# Substitutions in a minibinder against adenylate kinase

The target was adenylate kinase from Bacteroidota.

Target sequence: MKILIIGASGAGTTTLGQTLAQHTSYTHLDVDNYYWKPTKPSFQEKMPLAKRNQKLTADFNCLPKVIVSGSLISWGNEWLQAFDLVVFLYLPQKTRMERLRQREIQRHGEALHTHALIRQTSQAFLEWAAQYDDPNFTGRSLAVHQQWLQKLACPVLRLKGAIELEQKVIKVMALME

Starting binder: MERLKRRLIRRLGPELYEALWSLPDERAEALVQVFAKEIARLIREGEATPEERRAFFAEFRRMHGLYPDPSLLN

Folding the sequences together gives this model.
């Protein structure tokens, strides 16, 4: 079975994917691991979309039991038919933004205040992420996710609220092979 | 696009410009909204053209593959 876990930034998609792989024989592929080829610790060259999509597709096609976490909406329409189950995580905006703010603090520490680039990019990210639930937001929104999910031929498991990770795992594993 | 690149670097700094092209997709999508506002301002001031804007966003999509915001395409 091939599974996608999708949701807004801060909804816990990566954590769920990792935890499911730890409890099963499934391999977890994180979309965020396909962006670039590391060249130096402080300096990375990002791959164009076509190249990273090709690399993810090759890895995905070699894995009969795979869990993918992350956003593939902009990567191509071929992904609409690739999965046997899609899990959609929704976390209310207030809780999701609190998690994102804490994650920025944990990731960057004092640099959020002392490093102009980190401050500017983190602030832009948080402002962007806060717009997910706005029906007028034209970026990667709840509305865009809902429209994409409606195009899927496979079952969609919708997980709402801040239910415990263990309960999310139980609900997904009930539908896994 | 070299002229627009130089003017964006002058307005926003070289580090922020380089970050736009290397960030993960979500962060690049967030940051490009800042660039879109500056490009619109440059066009109003006669310092950039709609053709340069189209070329900028064509390259942005080729690199990041982000869900298009229609306001960024025009």
């Amino acid at each position: 079975m091939k599974i996608l876990i999708i949701g807004a930034s801060g909804a816990g998609t990566t954590t769920l994917g990792q935890t499911l792989a730890q409890h099963t024989s499934y391999t977890h592929l994180d979309v965020d691991n396909y962006y670039w080829k590391p060249t130096k610790p402080s300096f990375q060259e990002k791959m164009p979309l076509a190249k990273r999509n090709q690399k993810l597709t090759a890895d995905f096609n070699c894995l009969p039991k795979v869990i993918v976490s992350g956003s593939l909406i902009s990567w191509g329409n071929e992904w609409l038919q690739a999965f046997d189950l899609v899990v959609f995580l929704y976390l209310p905006q207030k809780t999701r933004m609190e998690r994102l703010r804490q994650r920025e603090i944990q990731r960057h520490g004092e640099a959020l205040h002392t490093h102009a680039l980190i401050r500017q990019t983190s602030q832009a990210f948080l402002e962007w992420a806060a717009q997910y639930d706005d029906p007028n937001f034209t970026g990667r929104s709840l509305a865009v996710h809902q429209q994409w999910l409606q195009k899927l031929a496979c079952p969609v498991l919708r997980l709402k609220g801040a239910i415990e990770l263990e309960q999310k795992v139980i609900k997904v594993m009930a539908l896994m092979e | 696009m070299e002229r627009l690149k130089r003017r964006l670097i002058r307005r926003l700094g070289p580090e922020l410009y380089e970050a736009l092209w290397s960030l993960p997709d979500e962060r690049a999508e967030a940051l490009v909204q800042v660039f879109a506002k500056e490009i619109a301002r440059l066009i109003r001031e006669g310092e950039a053209t709609p053709e340069e804007r189209r070329a900028f966003f064509a390259e942005f999509r080729r690199m990041h593959g982000l869900y298009p915001d229609p306001s960024l395409l025009n």

Every structure and binding effect described here came from computation, and none was measured.

## Trial 1: M63->R

We began with M63->R, and the predicted call was a loss against the reference, our best design so far, which at this point was the starting binder. The methionine, in the binder's fourth helix, had rested against target K46 and P48, while its backbone hydrogen-bonded to L49 and R52. Arginine kept no steady contact, and binder P24, E29 and G65 lost contacts too. A positive charge was probably a poor match for a nonpolar contact flanked by lysine and arginine.

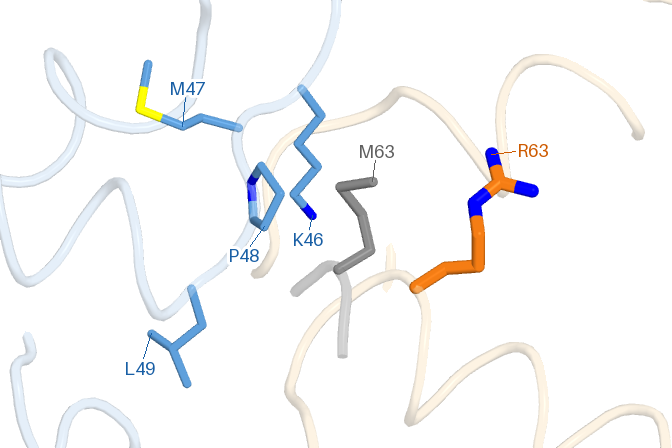
M63->R beside target K46, M47, P48 and L49, with the old side chain in gray, the new one in orange and target residues in blue. These views use one predicted model apiece and draw its polar contacts as dashes; the description keeps to bonds found in a majority of the models.

## Trial 2: Q33->M

The Q33->M variant was predicted to bind about as well as the reference. In the binder's third helix, glutamine had only grazed target W128, Q131 and F137, and methionine found no lasting contact. Nearby aromatic rings were evidently not enough to reward a greasier side chain, so Q33 stayed.

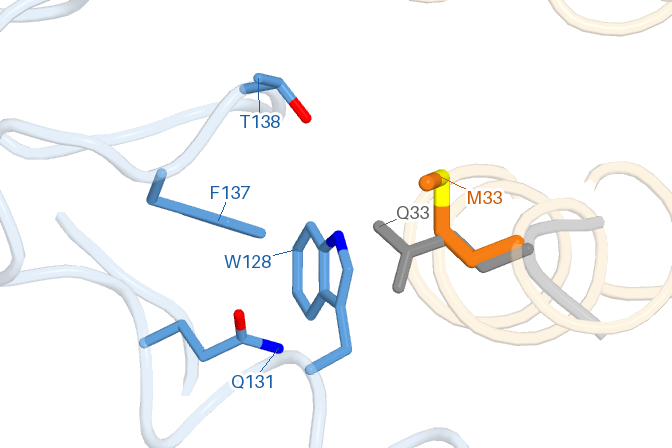
Q33->M with target W128, Q131, F137 and T138.

## Trial 3: A30->E/G65->A

With A30->E/G65->A, the binder's modelled grip was far worse, and it could no longer be placed on the target with confidence. Binder A30, in the third helix, had sat against target W128. Binder G65, in the loop after the fourth helix, had made a backbone hydrogen bond to target S74. Glutamate may have forced bulk and charge against the ring, or alanine may have strained a turn that needed glycine. The pair could not tell us which.

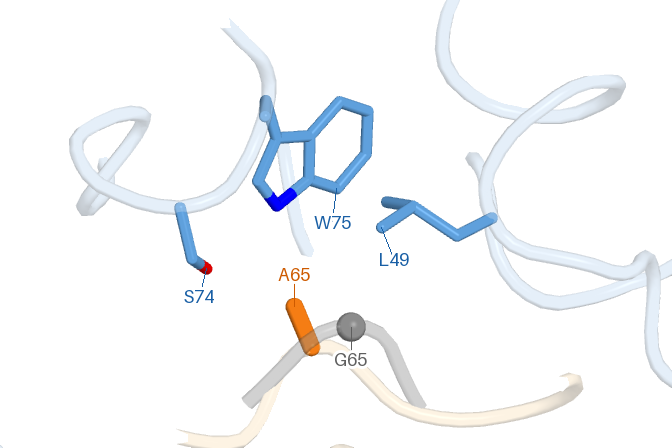
G65->A, one of this trial's substitutions, with target L49, S74 and W75.

## Trial 4: E52->D/M63->I

In the E52->D/M63->I variant, predicted binding was about as strong as in the reference. Binder position 52, in the fourth helix, had no regular contact with either acid in place. Isoleucine at 63 reproduced methionine's packing on target K46 and P48 and its backbone bonds to L49 and R52. Another sizeable hydrophobic residue could apparently do this job, but we kept neither substitution.

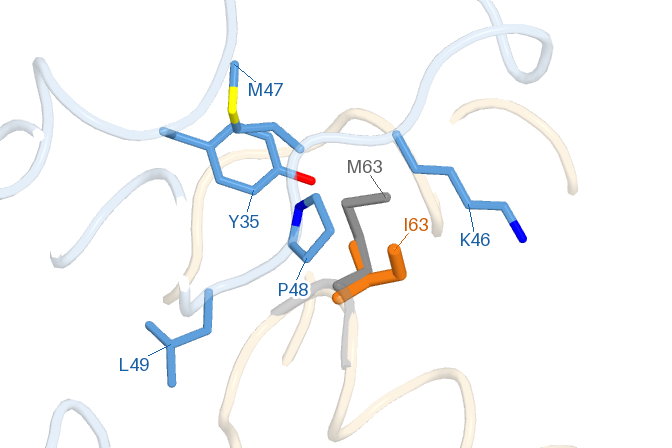
M63->I with target Y35, K46, M47, P48 and L49.

## Trial 5: H64->F

For H64->F, the computed call was no change. Histidine, at the end of the binder's fourth helix, had lain against target K46 and hydrogen-bonded to it, with a backbone bond to R52 as well. Phenylalanine preserved only the packing. That suggested a ring against the lysine was sufficient, or that better nonpolar contact offset the missing bonds. H64 remained.

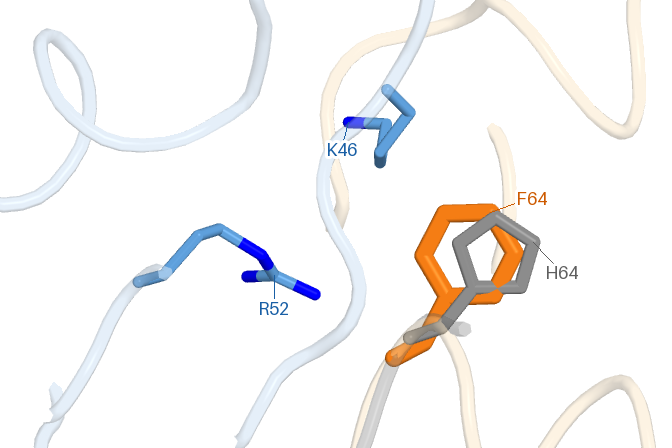
H64->F with target K46 and R52.

## Trial 6: L66->M

The L66->M variant bound better in the prediction and became the reference. Leucine, in the binder's final loop, had brushed target S74 and R140, while methionine brushed only S74. Farther away, binder A30 gained packing on target A124, and binder E29 lost a hydrogen bond to the backbone of target R140. The flexible methionine may have let the binder settle differently, but its own contacts did not explain the gain.

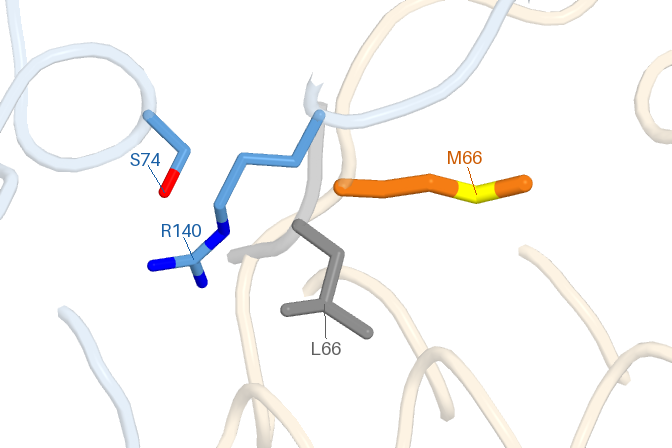
L66->M with target S74 and R140.

## Trial 7: R27->Q

With R27->Q, the binder was predicted to hold the target less well. This arginine in the third helix had formed a salt bridge with target E104 and lain against F125, although it also sat near the like charge of R107. Glutamine retained the F125 contact and gave up the charge. We could infer that the attraction to E104 outweighed any repulsion from R107, and R27 stayed.

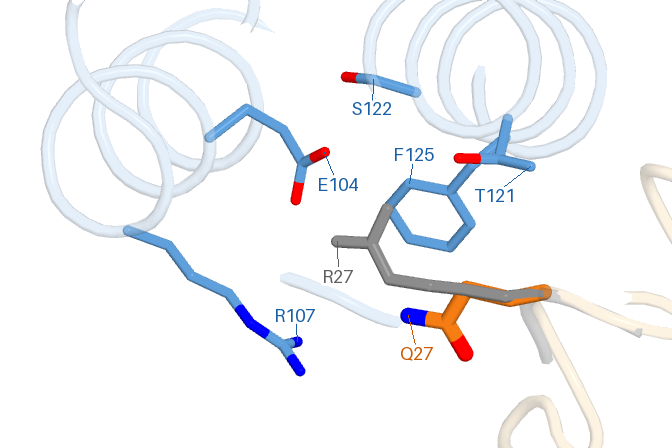
R27->Q with target E104, R107, T121, S122 and F125.

## Trial 8: A30->W

In the A30->W variant, the computed association was far weaker than in the reference, with no reliable binding pose. By now the binder's alanine was nestled against target A124, F125 and W128. Where helices meet that closely, there is little space for an indole ring. Crowding was the likely cause, and it could also have accounted for the earlier result involving glutamate here.

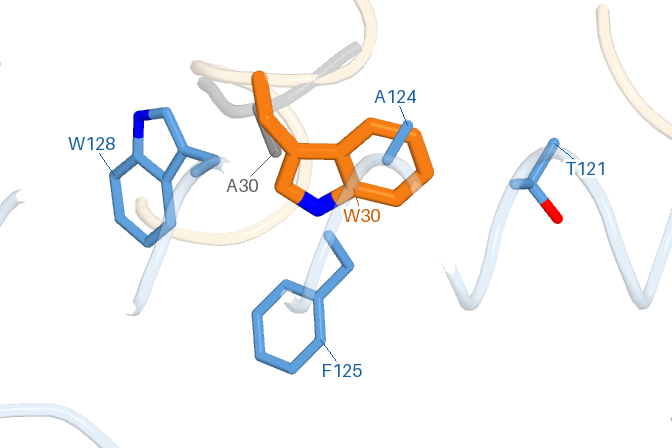
A30->W with target T121, A124, F125 and W128.

## Trial 9: A30->G/V32->A

The predicted call for A30->G/V32->A was a gain, and we carried both forward. Glycine made only glancing contact with target A124 and W128, where alanine had packed. Position 32, in the same binder helix, had no stable target contact before or after. Meanwhile, binder L23 regained packing on target T121. Removing bulk may have let the helix seat more comfortably, which fit the other results at position 30. Since neither substitution was tested alone, the credit belonged to the pair.

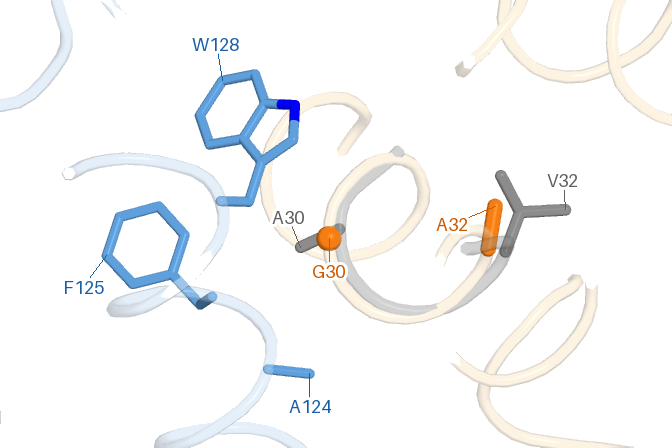
A30->G/V32->A with target A124, F125 and W128.

## Trial 10: D25->P

The D25->P variant was expected to bind worse than the reference. At the start of the binder's third helix, aspartate had formed salt bridges with target K46 and R52, and met Y35 through packing and a backbone hydrogen bond. Proline, which has neither a charge nor a backbone NH, kept only the packing. Binder L16, P24 and H64 also lost contacts. The acid seemed to anchor this region to the target's positive patch, and we retained it.

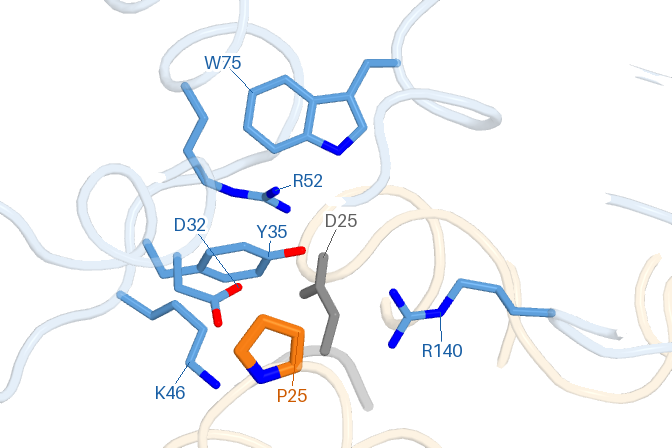
D25->P with target D32, Y35, K46, R52, W75 and R140.

## Trial 11: Y67->I

With Y67->I, the modelled grip improved, giving us a new reference. Tyrosine, in the binder's final loop, had touched the target in the starting design but no longer did so consistently. Isoleucine itself only skimmed target G139. Its binder neighbour M66, however, now packed against target I73 and G139. The benefit was plausibly indirect, with the smaller, branched residue helping the loop present its methionine.

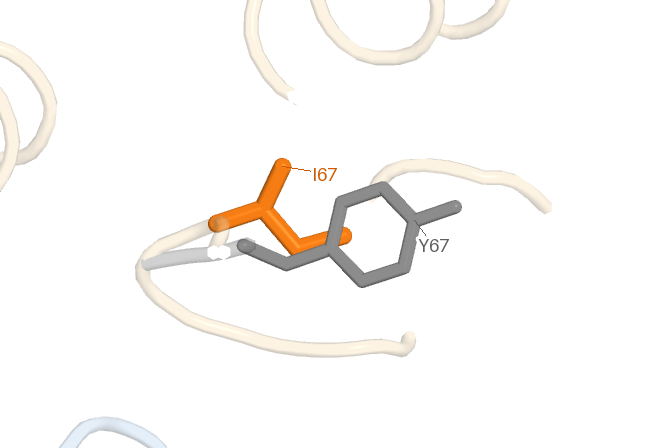
Y67->I, with no target residue near enough to be drawn.

## Trial 12: R27->I/D69->Y

In the R27->I/D69->Y variant, predicted binding was far weaker than in the reference. Isoleucine, like glutamine before it, stayed against target F125 but could not pair with E104. In the binder's final loop, D69 had packed on target T138, which tyrosine scarcely reached. Binder Q33 also lost the packing it had acquired on target W128, though binder L16 gained contact with L117. The missing salt bridge probably contributed, but we could not separate it from the tyrosine's effect. Both substitutions were dropped.

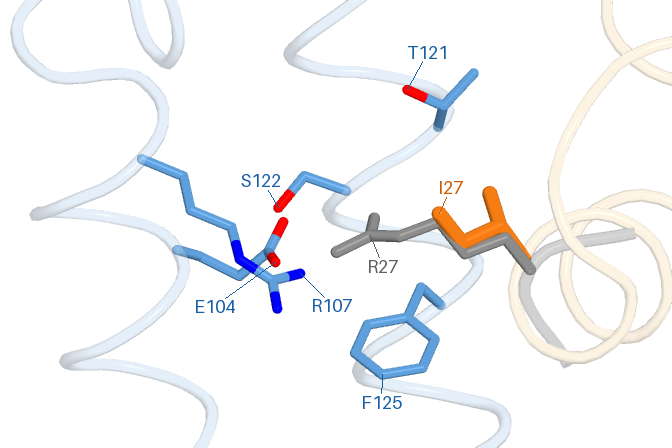
R27->I with target E104, R107, T121, S122 and F125.

## Trial 13: L16->M/I67->V

For L16->M/I67->V, the computed call was no change. Methionine, in the binder's second helix, kept leucine's contact with target Q120 and added L117. Valine at 67 skimmed target G139 much as isoleucine had. Binder E26, L31 and P70 picked up contacts, while D69 lost its packing on target T138. More contacts did not translate into stronger predicted binding, so the reference stood.

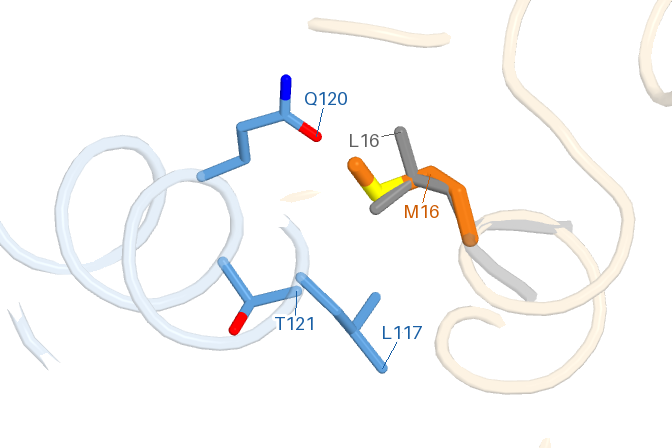
L16->M with target L117, Q120 and T121.

## Trial 14: S22->E

The S22->E variant was predicted to bind about equally well. Serine, at the end of the binder's second helix, had only light contact with target W36 and K46, and the same was true of glutamate. An acid near a lysine might look promising, but no salt bridge formed, and we kept serine.

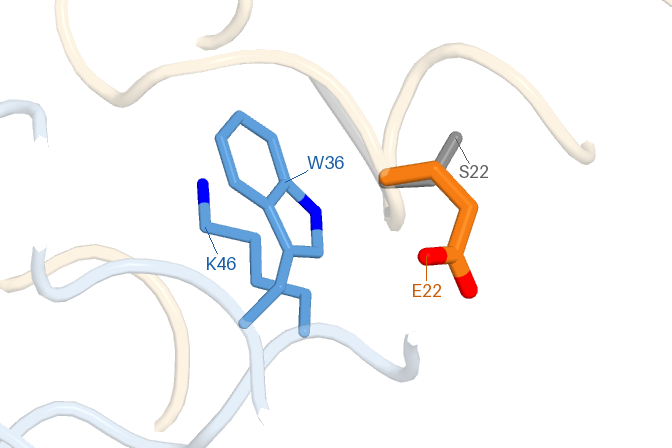
S22->E with target W36 and K46.

## Trial 15: M63->V

With M63->V, the binder gripped the target worse in the model. Valine maintained the backbone bonds to target L49 and R52 and the packing on K46, but lost P48. Methionine and isoleucine had both reached that proline, whereas arginine had not held it. Position 63 therefore seemed to need both nonpolar character and enough length, and M63 stayed.

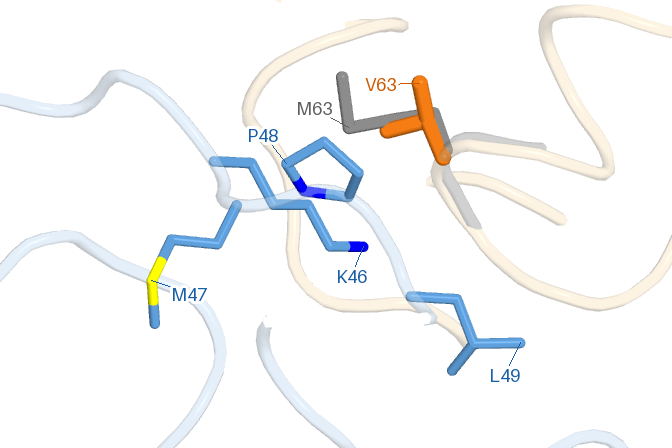
M63->V with target K46, M47, P48 and L49.

## What the target wants from a binder

The best design overall came from trial 11 and carried A30->G/V32->A/L66->M/Y67->I. It was predicted to bind far better than the starting binder, with a confidently modelled interface.

Final binder: MERLKRRLIRRLGPELYEALWSLPDERAEGLAQVFAKEIARLIREGEATPEERRAFFAEFRRMHGMIPDPSLLN

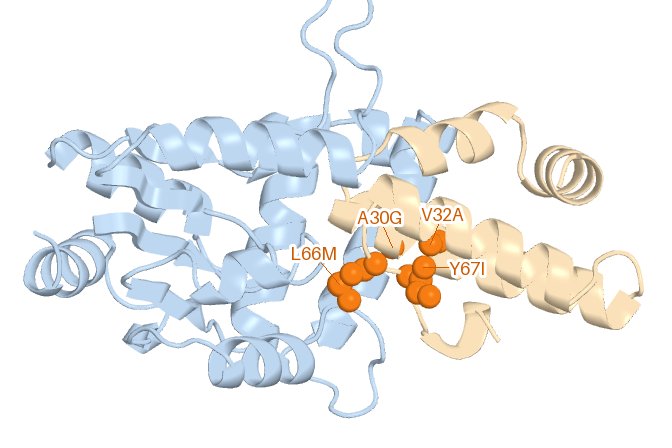
The whole final complex, with the target in pale blue, the binder in pale orange and side chains that differ from the start as orange spheres.

The predictions favored an acid at binder position 25, facing target K46 and R52, and arginine at 27, facing E104. At 63 they favored a hydrophobic side chain long enough to reach target P48, while either histidine or phenylalanine served at 64. Position 30 did best very small, with glycine accompanied by alanine at 32. In the final loop, the preference was for methionine at 66, against target I73, G139 and R140, beside a branched aliphatic residue at 67.

Other contacts supported the final model without being tested by substitution. These included binder P24 on target Y35 and W36, binder E26 and E29 around target W128, and the backbone pairing of binder R62 with target L49.

The predictions argued against removing the charges at binder positions 25 and 27, putting bulk at 30, or placing a positive or short side chain at 63. They offered no reward for a new charge or hydrophobic group, as at 22 and 33, that merely sat near a possible partner without engaging it.